Mutations in a minibinder against mouse cytochrome c oxidase subunit 5A

The target is mitochondrial cytochrome c oxidase subunit 5A from Mus musculus.

Target sequence: SHGSHETDEEFDARWVTYFNKPDIDAWELRKGMNTLVGYDLVPEPKIIDAALRACRRLNDFASAVRILEVVKDKAGPHKEIYPYVIQELRPTLNELGISTPEELGLDKV

Starting binder sequence: LRYAEMRSEMRRRLENMGEAAEKTTSQALLEYIKRSLKRILSEFYDYYIENGDYERARISAAFYQEVIEVRTWEELEDLRRRLWAEYILNQ

Co-folded model of the target and the binder:
């Protein structure tokens, strides 16, 4: 569950707003990511988009890669979700110059 | 603009879900997609209300309820075509 009386739309909007803060700093980015990981859900692509853009503003590509790894882990047994999310995010990844963990060779063969 | 961004996001979702339908019958992915569609439709609803277009707001709310009722990929594909007509073709 994500918040006691918050709708899915309110949850998504709150997190998009959190990461879209123009002057978000590194501590706020890490705190937001850690909190988001604690929820039992794969974040909606718009939330992930905002978080990746925050990583770009901070020039923190390691955090961007970790976000994608988190999405992969949160999908659990539903292996099809992560490729779909990457497909949704491909324009953003290209615009921001972010490589996926797979493109960087971080996943073992 | 806000409308242009919403329309662009809807277009991308409709294209990507159409491609996914060819590759999987996963119920988990279906539910994930439904959440995205509900969010986008609620943004259209709010936009139309704010701009006084109550007819289009009502249409967006009706589609929102249809998304809730989708249970299969076949139903989602039927809905995808009607969303495309309403939000992408009907400019």
């Amino acid at each position: 569950s994500h918040g006691s009386h918050e709708t899915d739309e309110e949850f998504d909007a709150r997190w998009v707003t959190y990461f879209n803060k123009p002057d978000i700093d590194a501590w706020e980015l890490r705190k937001g990511m850690n909190t988001l990981v604690g929820y039992d859900l794969v974040p909606e692509p718009k939330i992930i988009d905002a978080a990746l853009r925050a990583c770009r503003r901070l020039n923190d590509f390691a955090s961007a890669v970790r976000i994608l790894e988190v999405v992969k882990d949160k999908a659990g047994p539903h292996k099809e979700i992560y490729p779909y999310v990457i497909q949704e995010l491909r324009p953003t990844l290209n615009e921001l110059g972010i490589s996926t963990p797979e493109e960087l060779g971080l996943d073992k063969v | 603009l806000r409308y242009a961004e919403m329309r662009s996001e809807m277009r991308r979702r409709l294209e990507n879900m159409g491609e996914a339908a060819e590759k999987t019958t996963s119920q988990a992915l279906l539910e994930y997609i439904k959440r995205s569609l509900k969010r986008i439709l609620s943004e259209f609803y709010d936009y139309y209300i704010e701009n006084g277009d109550y007819e289009r707001a009502r249409i967006s709310a009706a589609f929102y309820q249809e998304v809730i009722e989708v249970r299969t990929w076949e139903e989602l594909e039927d809905l995808r075509r009607r969303l495309w007509a309403e939000y992408i073709l009907n400019q």

All structures and outcomes here come from computational predictions, and none reflects a measured affinity.

The first candidate, Y32→D, is predicted to be severely damaging. In the starting design, which serves as the reference, Y32 on binder helix 2 lies against target V42, P43, P45, Y84 and V85 and hydrogen-bonds to the backbone of P43. With aspartate there, the binder cannot be placed reliably on the target. A short, charged side chain probably can neither cover this largely nonpolar patch nor reach the backbone. Y32 stays.

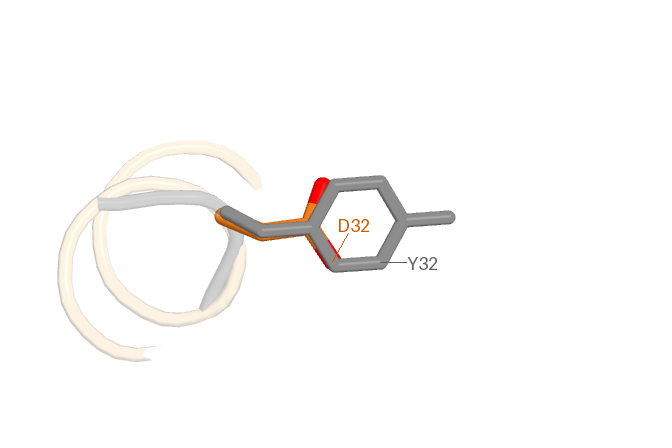
Y32→D with the old binder overlaid on the new pose, the old side chain gray and the new one orange; target residues, blue in close-ups, are too distant to appear. Only one of the repeated predictions is pictured each time, with dashes for its possible hydrogen bonds; the discussion ignores those that don't recur across predictions.

With Y54→F + A62→R, predicted binding is stronger. Both positions lie on binder helix 3, and neither touches the target consistently before or after mutation. The contacts therefore do not explain the gain, and neither mutation can be credited alone. This candidate becomes the reference.

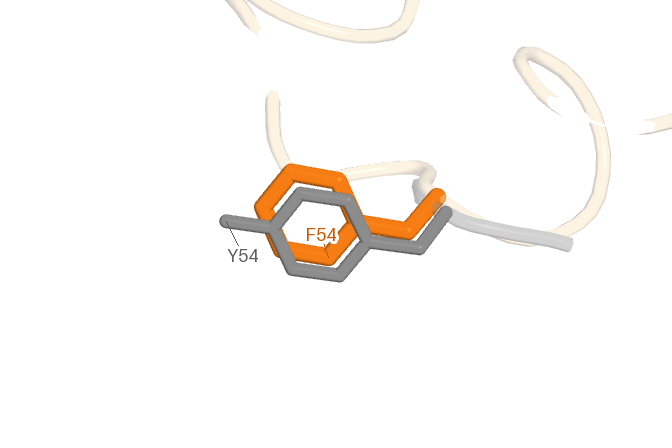
Y54→F, with no target residue near enough to draw.

The pair T25→D + S60→T is predicted to be harmful. Neither binder position, 25 in a loop or 60 on helix 3, has a lasting target contact in either design. Elsewhere, binder R12 loses its salt bridge to target E88, although other residues gain some packing. The cause of the decline is unclear, and the pair is dropped.

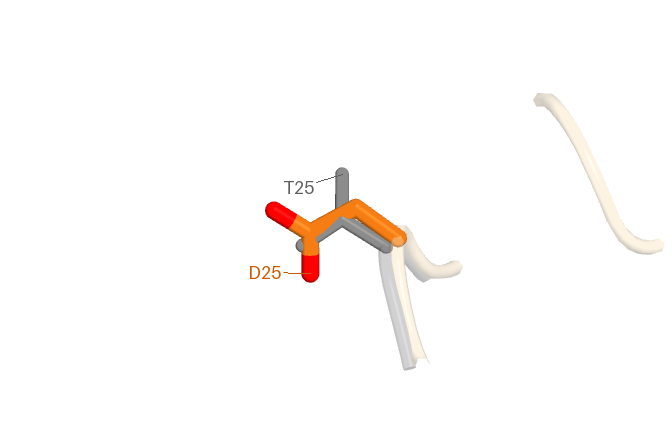
T25→D, with no target residue within drawing range.

The modelled interaction gets weaker with N16→S. On binder helix 1, N16 rests against target Y84, Q87 and E88 and hydrogen-bonds to Q87 and E88. Serine still touches Y84 and bonds to E88, but its bond to Q87 now involves backbone, and its packing against Q87 and E88 is gone. The longer amide seems to fill this site better, despite new contacts elsewhere in the candidate. N16 is retained.

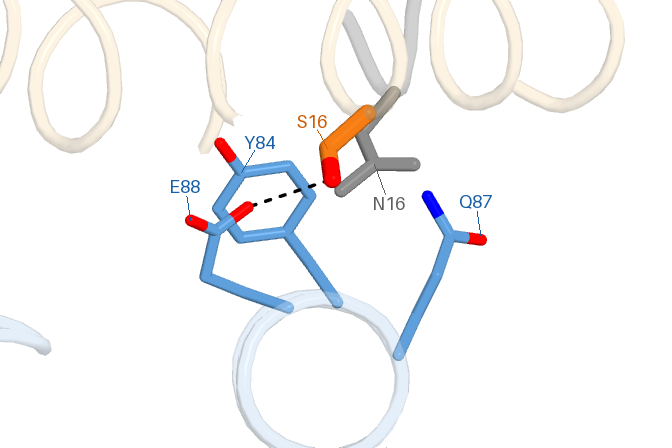
N16→S beside target Y84, Q87 and E88.

The candidate K38→R + F54→Y is predicted to bind more tightly. K38 on binder helix 2 forms a salt bridge with target D8, whereas arginine pairs with target D8 and E9. Position 54 returns to tyrosine and still has no stable target contact. A broad guanidinium group spanning adjacent acids is a plausible source of the gain, though the mutations are not tested separately. The new reference carries R38 and R62.

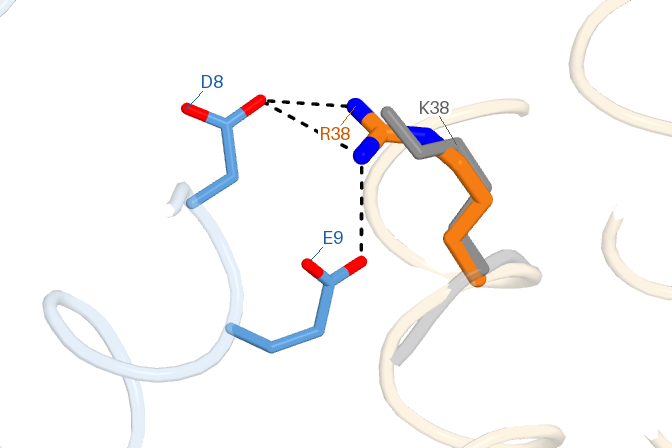
K38→R beside target D8 and E9.

R13→K is predicted to be slightly advantageous. Lysine at this helix 1 position preserves the salt bridges to target E44 and E88 but gives up arginine's packing against P45 and E88. Binder R12 also loses its salt bridge and hydrogen bond to target E88. These losses do not account for the small gain, but they suggest that the charge at position 13 matters more than its packing. K13 joins the reference.

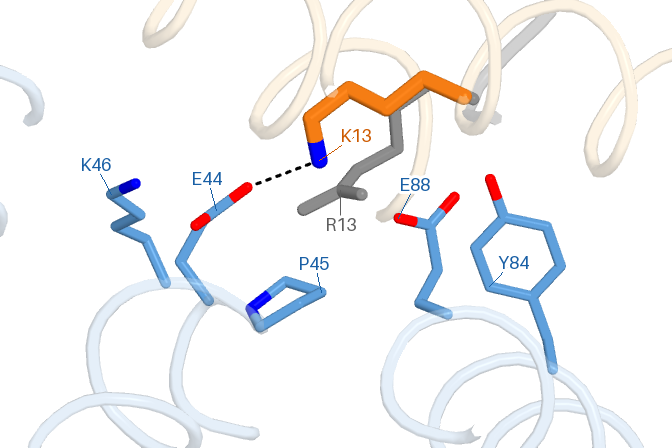
R13→K among target E44, P45, K46, Y84 and E88.

Predicted binding is far weaker with S36→K + R39→H. On helix 2 of the reference, S36 touches and hydrogen-bonds to target E44, while R39 forms a salt bridge with that glutamate and also lies against target D12 and K46. The candidate has no dependable bound arrangement from which to read new contacts. Lysine may crowd a site suited to serine, and the shorter, mostly neutral histidine is unlikely to sustain the salt bridge. Either could be responsible, and neither is kept.

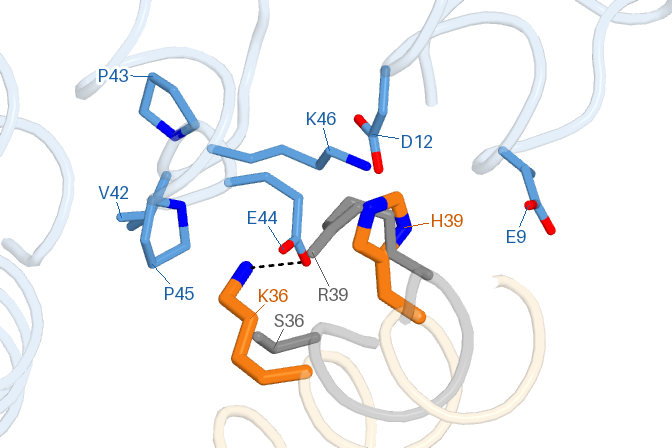
S36→K + R39→H with nearby target residues, including D12, E44, P45 and K46.

M17→V + R71→N is predicted to be tolerated, with essentially no change. Residue 17 on binder helix 1 only grazes target Y84 as either methionine or valine, and binder loop residue 71 has no persistent target partner. The hydrogen bond from binder N16 to target E88 and the contact of binder A20 with target Y84 disappear at no evident net cost. The reference stands.

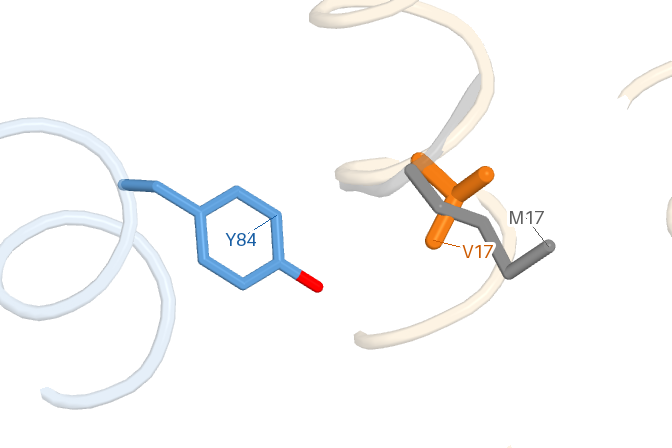
M17→V near target Y84.

The combination K13→I + E69→R is predicted to bind more weakly. Isoleucine cannot form lysine's salt bridges to target E44 and E88, and it only brushes Y84 and E88. Binder R12 re-engages target E88, while binder N16 loses its hydrogen bond to target Q87. Because position 69 on helix 3 makes no regular target contact, the lost charge at 13 is the likelier cause. Both mutations are discarded.

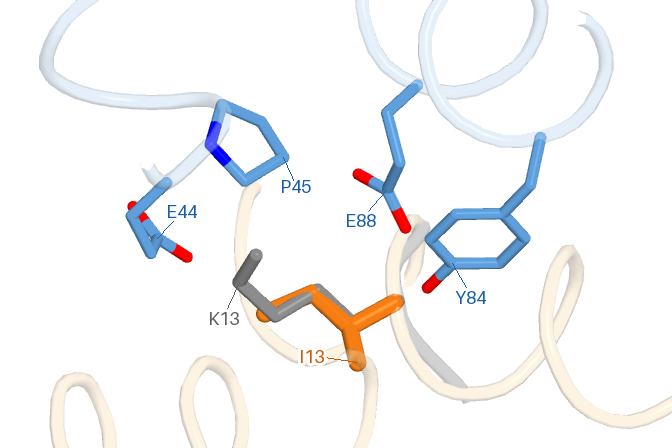
K13→I among target E44, P45, Y84 and E88.

M17→T leaves predicted binding about the same. Threonine, like methionine, makes only marginal contact with target Y84, and binder A20 again loses its packing against that ring. Together with the valine result, this suggests that position 17 contributes little to the interface. The reference keeps M17.

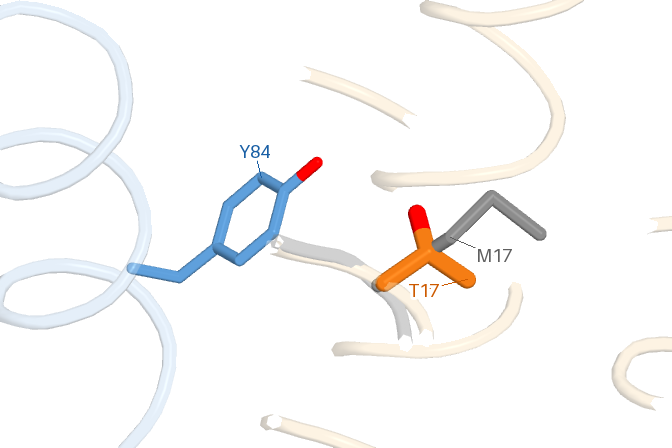
M17→T near target Y84.

E55→R is predicted to be harmless but brings no benefit. This position on binder helix 3 does not steadily engage the target with either charge, which probably explains the indifference. Binder R12 gains a hydrogen bond to the backbone of target E88, to no apparent effect. The mutation is not carried forward.

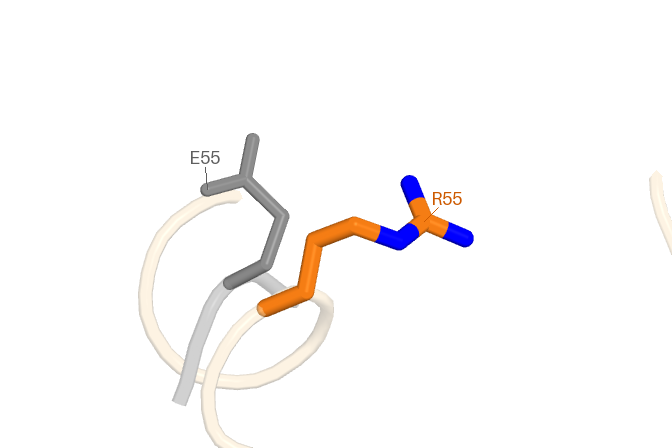
E55→R, with no target residue close enough to show.

With E19→K + S36→H, the modelled interaction gets much weaker. E19 on binder helix 1 hydrogen-bonds to target Q87, which lysine scarcely reaches. Histidine at 36 keeps serine's contacts with target E44, adds packing against P45, Y84 and E88, and hydrogen-bonds to Y84. However, binder N16 and A20 no longer rest on target Y84, and binder E9 loses its salt bridge to target K46. The bulky ring may gain its contacts by displacing helix 1, although E19→K may share the blame. The reference is unchanged.

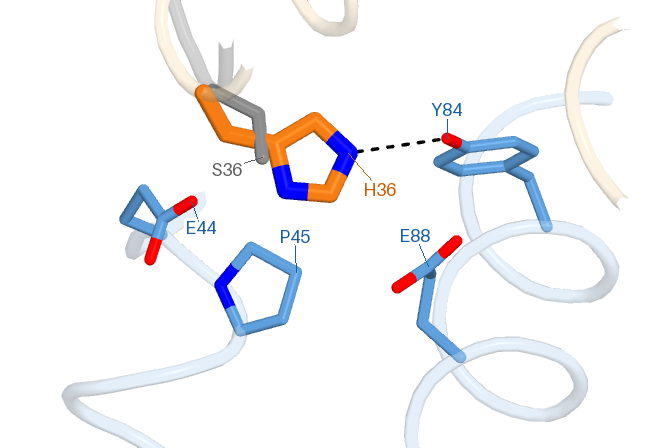
S36→H among target E44, P45, Y84 and E88.

K13→R + S26→K is predicted to be very harmful. Arginine at 13 keeps the salt bridges and recovers its packing against target P45 and E88. In the binder loop before helix 2, S26 hydrogen-bonds to target E80, whereas lysine merely lies against it, forming no salt bridge despite the opposite charge. Since arginine and lysine at 13 differ only slightly when compared alone, most of the loss probably comes from replacing the short, well-placed serine. Neither mutation is adopted.

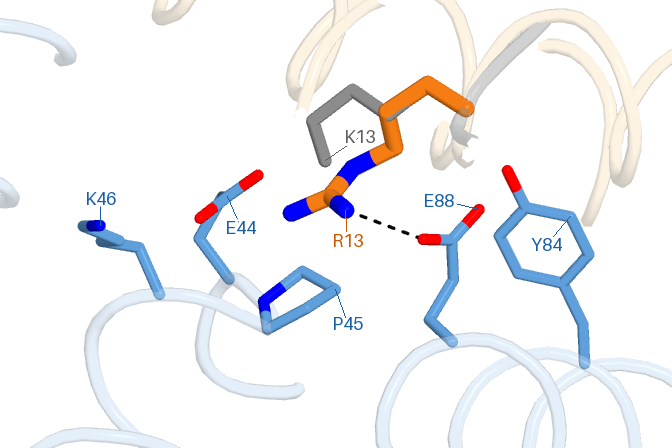
K13→R among target E44, P45, K46, Y84 and E88.

The candidate S36→H + Y87→L is predicted to bind far more weakly. Position 87 on binder helix 4 has no sustained target contact as either residue. Histidine again extends beyond serine's partner, target E44, to P45, Y84 and E88. As before, binder N16 and A20 lose their packing on target Y84, and the salt bridge from binder E9 to target K46 breaks. The same pattern with a different accompanying mutation points to bulk at position 36, though S36→H is never tested alone. The pair is rejected.

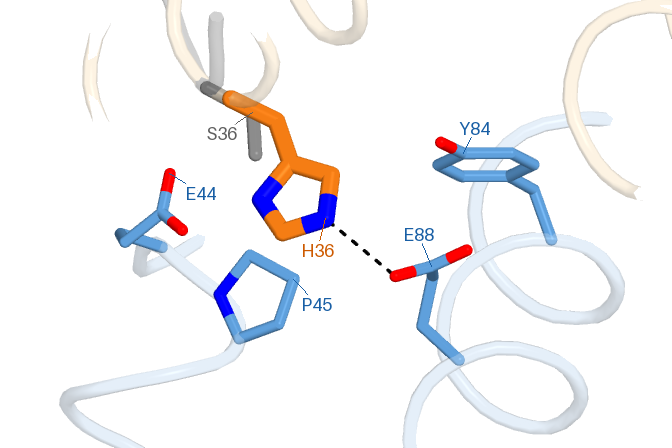
S36→H with target E44, P45, Y84 and E88.

The best design is the reference established by R13→K, which differs from the start by R13→K + K38→R + A62→R. Its predicted binding is far stronger than that of the starting design, and its interface is modelled with confidence.

Final binder sequence: LRYAEMRSEMRRKLENMGEAAEKTTSQALLEYIKRSLRRILSEFYDYYIENGDYERARISARFYQEVIEVRTWEELEDLRRRLWAEYILNQ

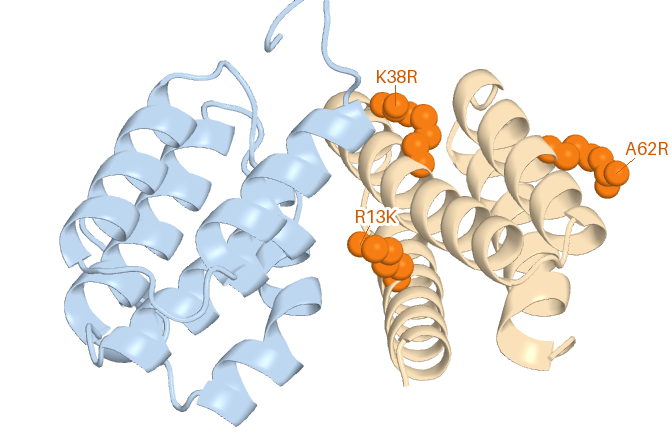
The final complex, with the target pale blue, the binder pale orange and the side chains that differ from the start as orange spheres.

The predictions favor a binder that covers the target patch of V42, P43, P45, Y84 and V85 with tyrosine at position 32, alongside the nonpolar binder residues L29 and I33, which are not varied here. Around this core they favor positive side chains facing the target's acids: lysine, or nearly as well arginine, at 13 for E44 and E88, and probably arginine at 38 for D8 and E9 and at 39 for E44. The preferred hydrogen-bonding residues are asparagine at 16 for target Q87 and E88 and, on evidence from paired mutations, serine at 26 for E80, serine at 36 for E44 and possibly glutamate at 19 for Q87. Binder positions 17, 55 and 71 appear permissive. The changes to avoid are aspartate at 32, a shorter side chain at 16, loss of positive charge at 13 or 39, and large residues at 26 or 36, even when they offer a complementary charge or additional contacts.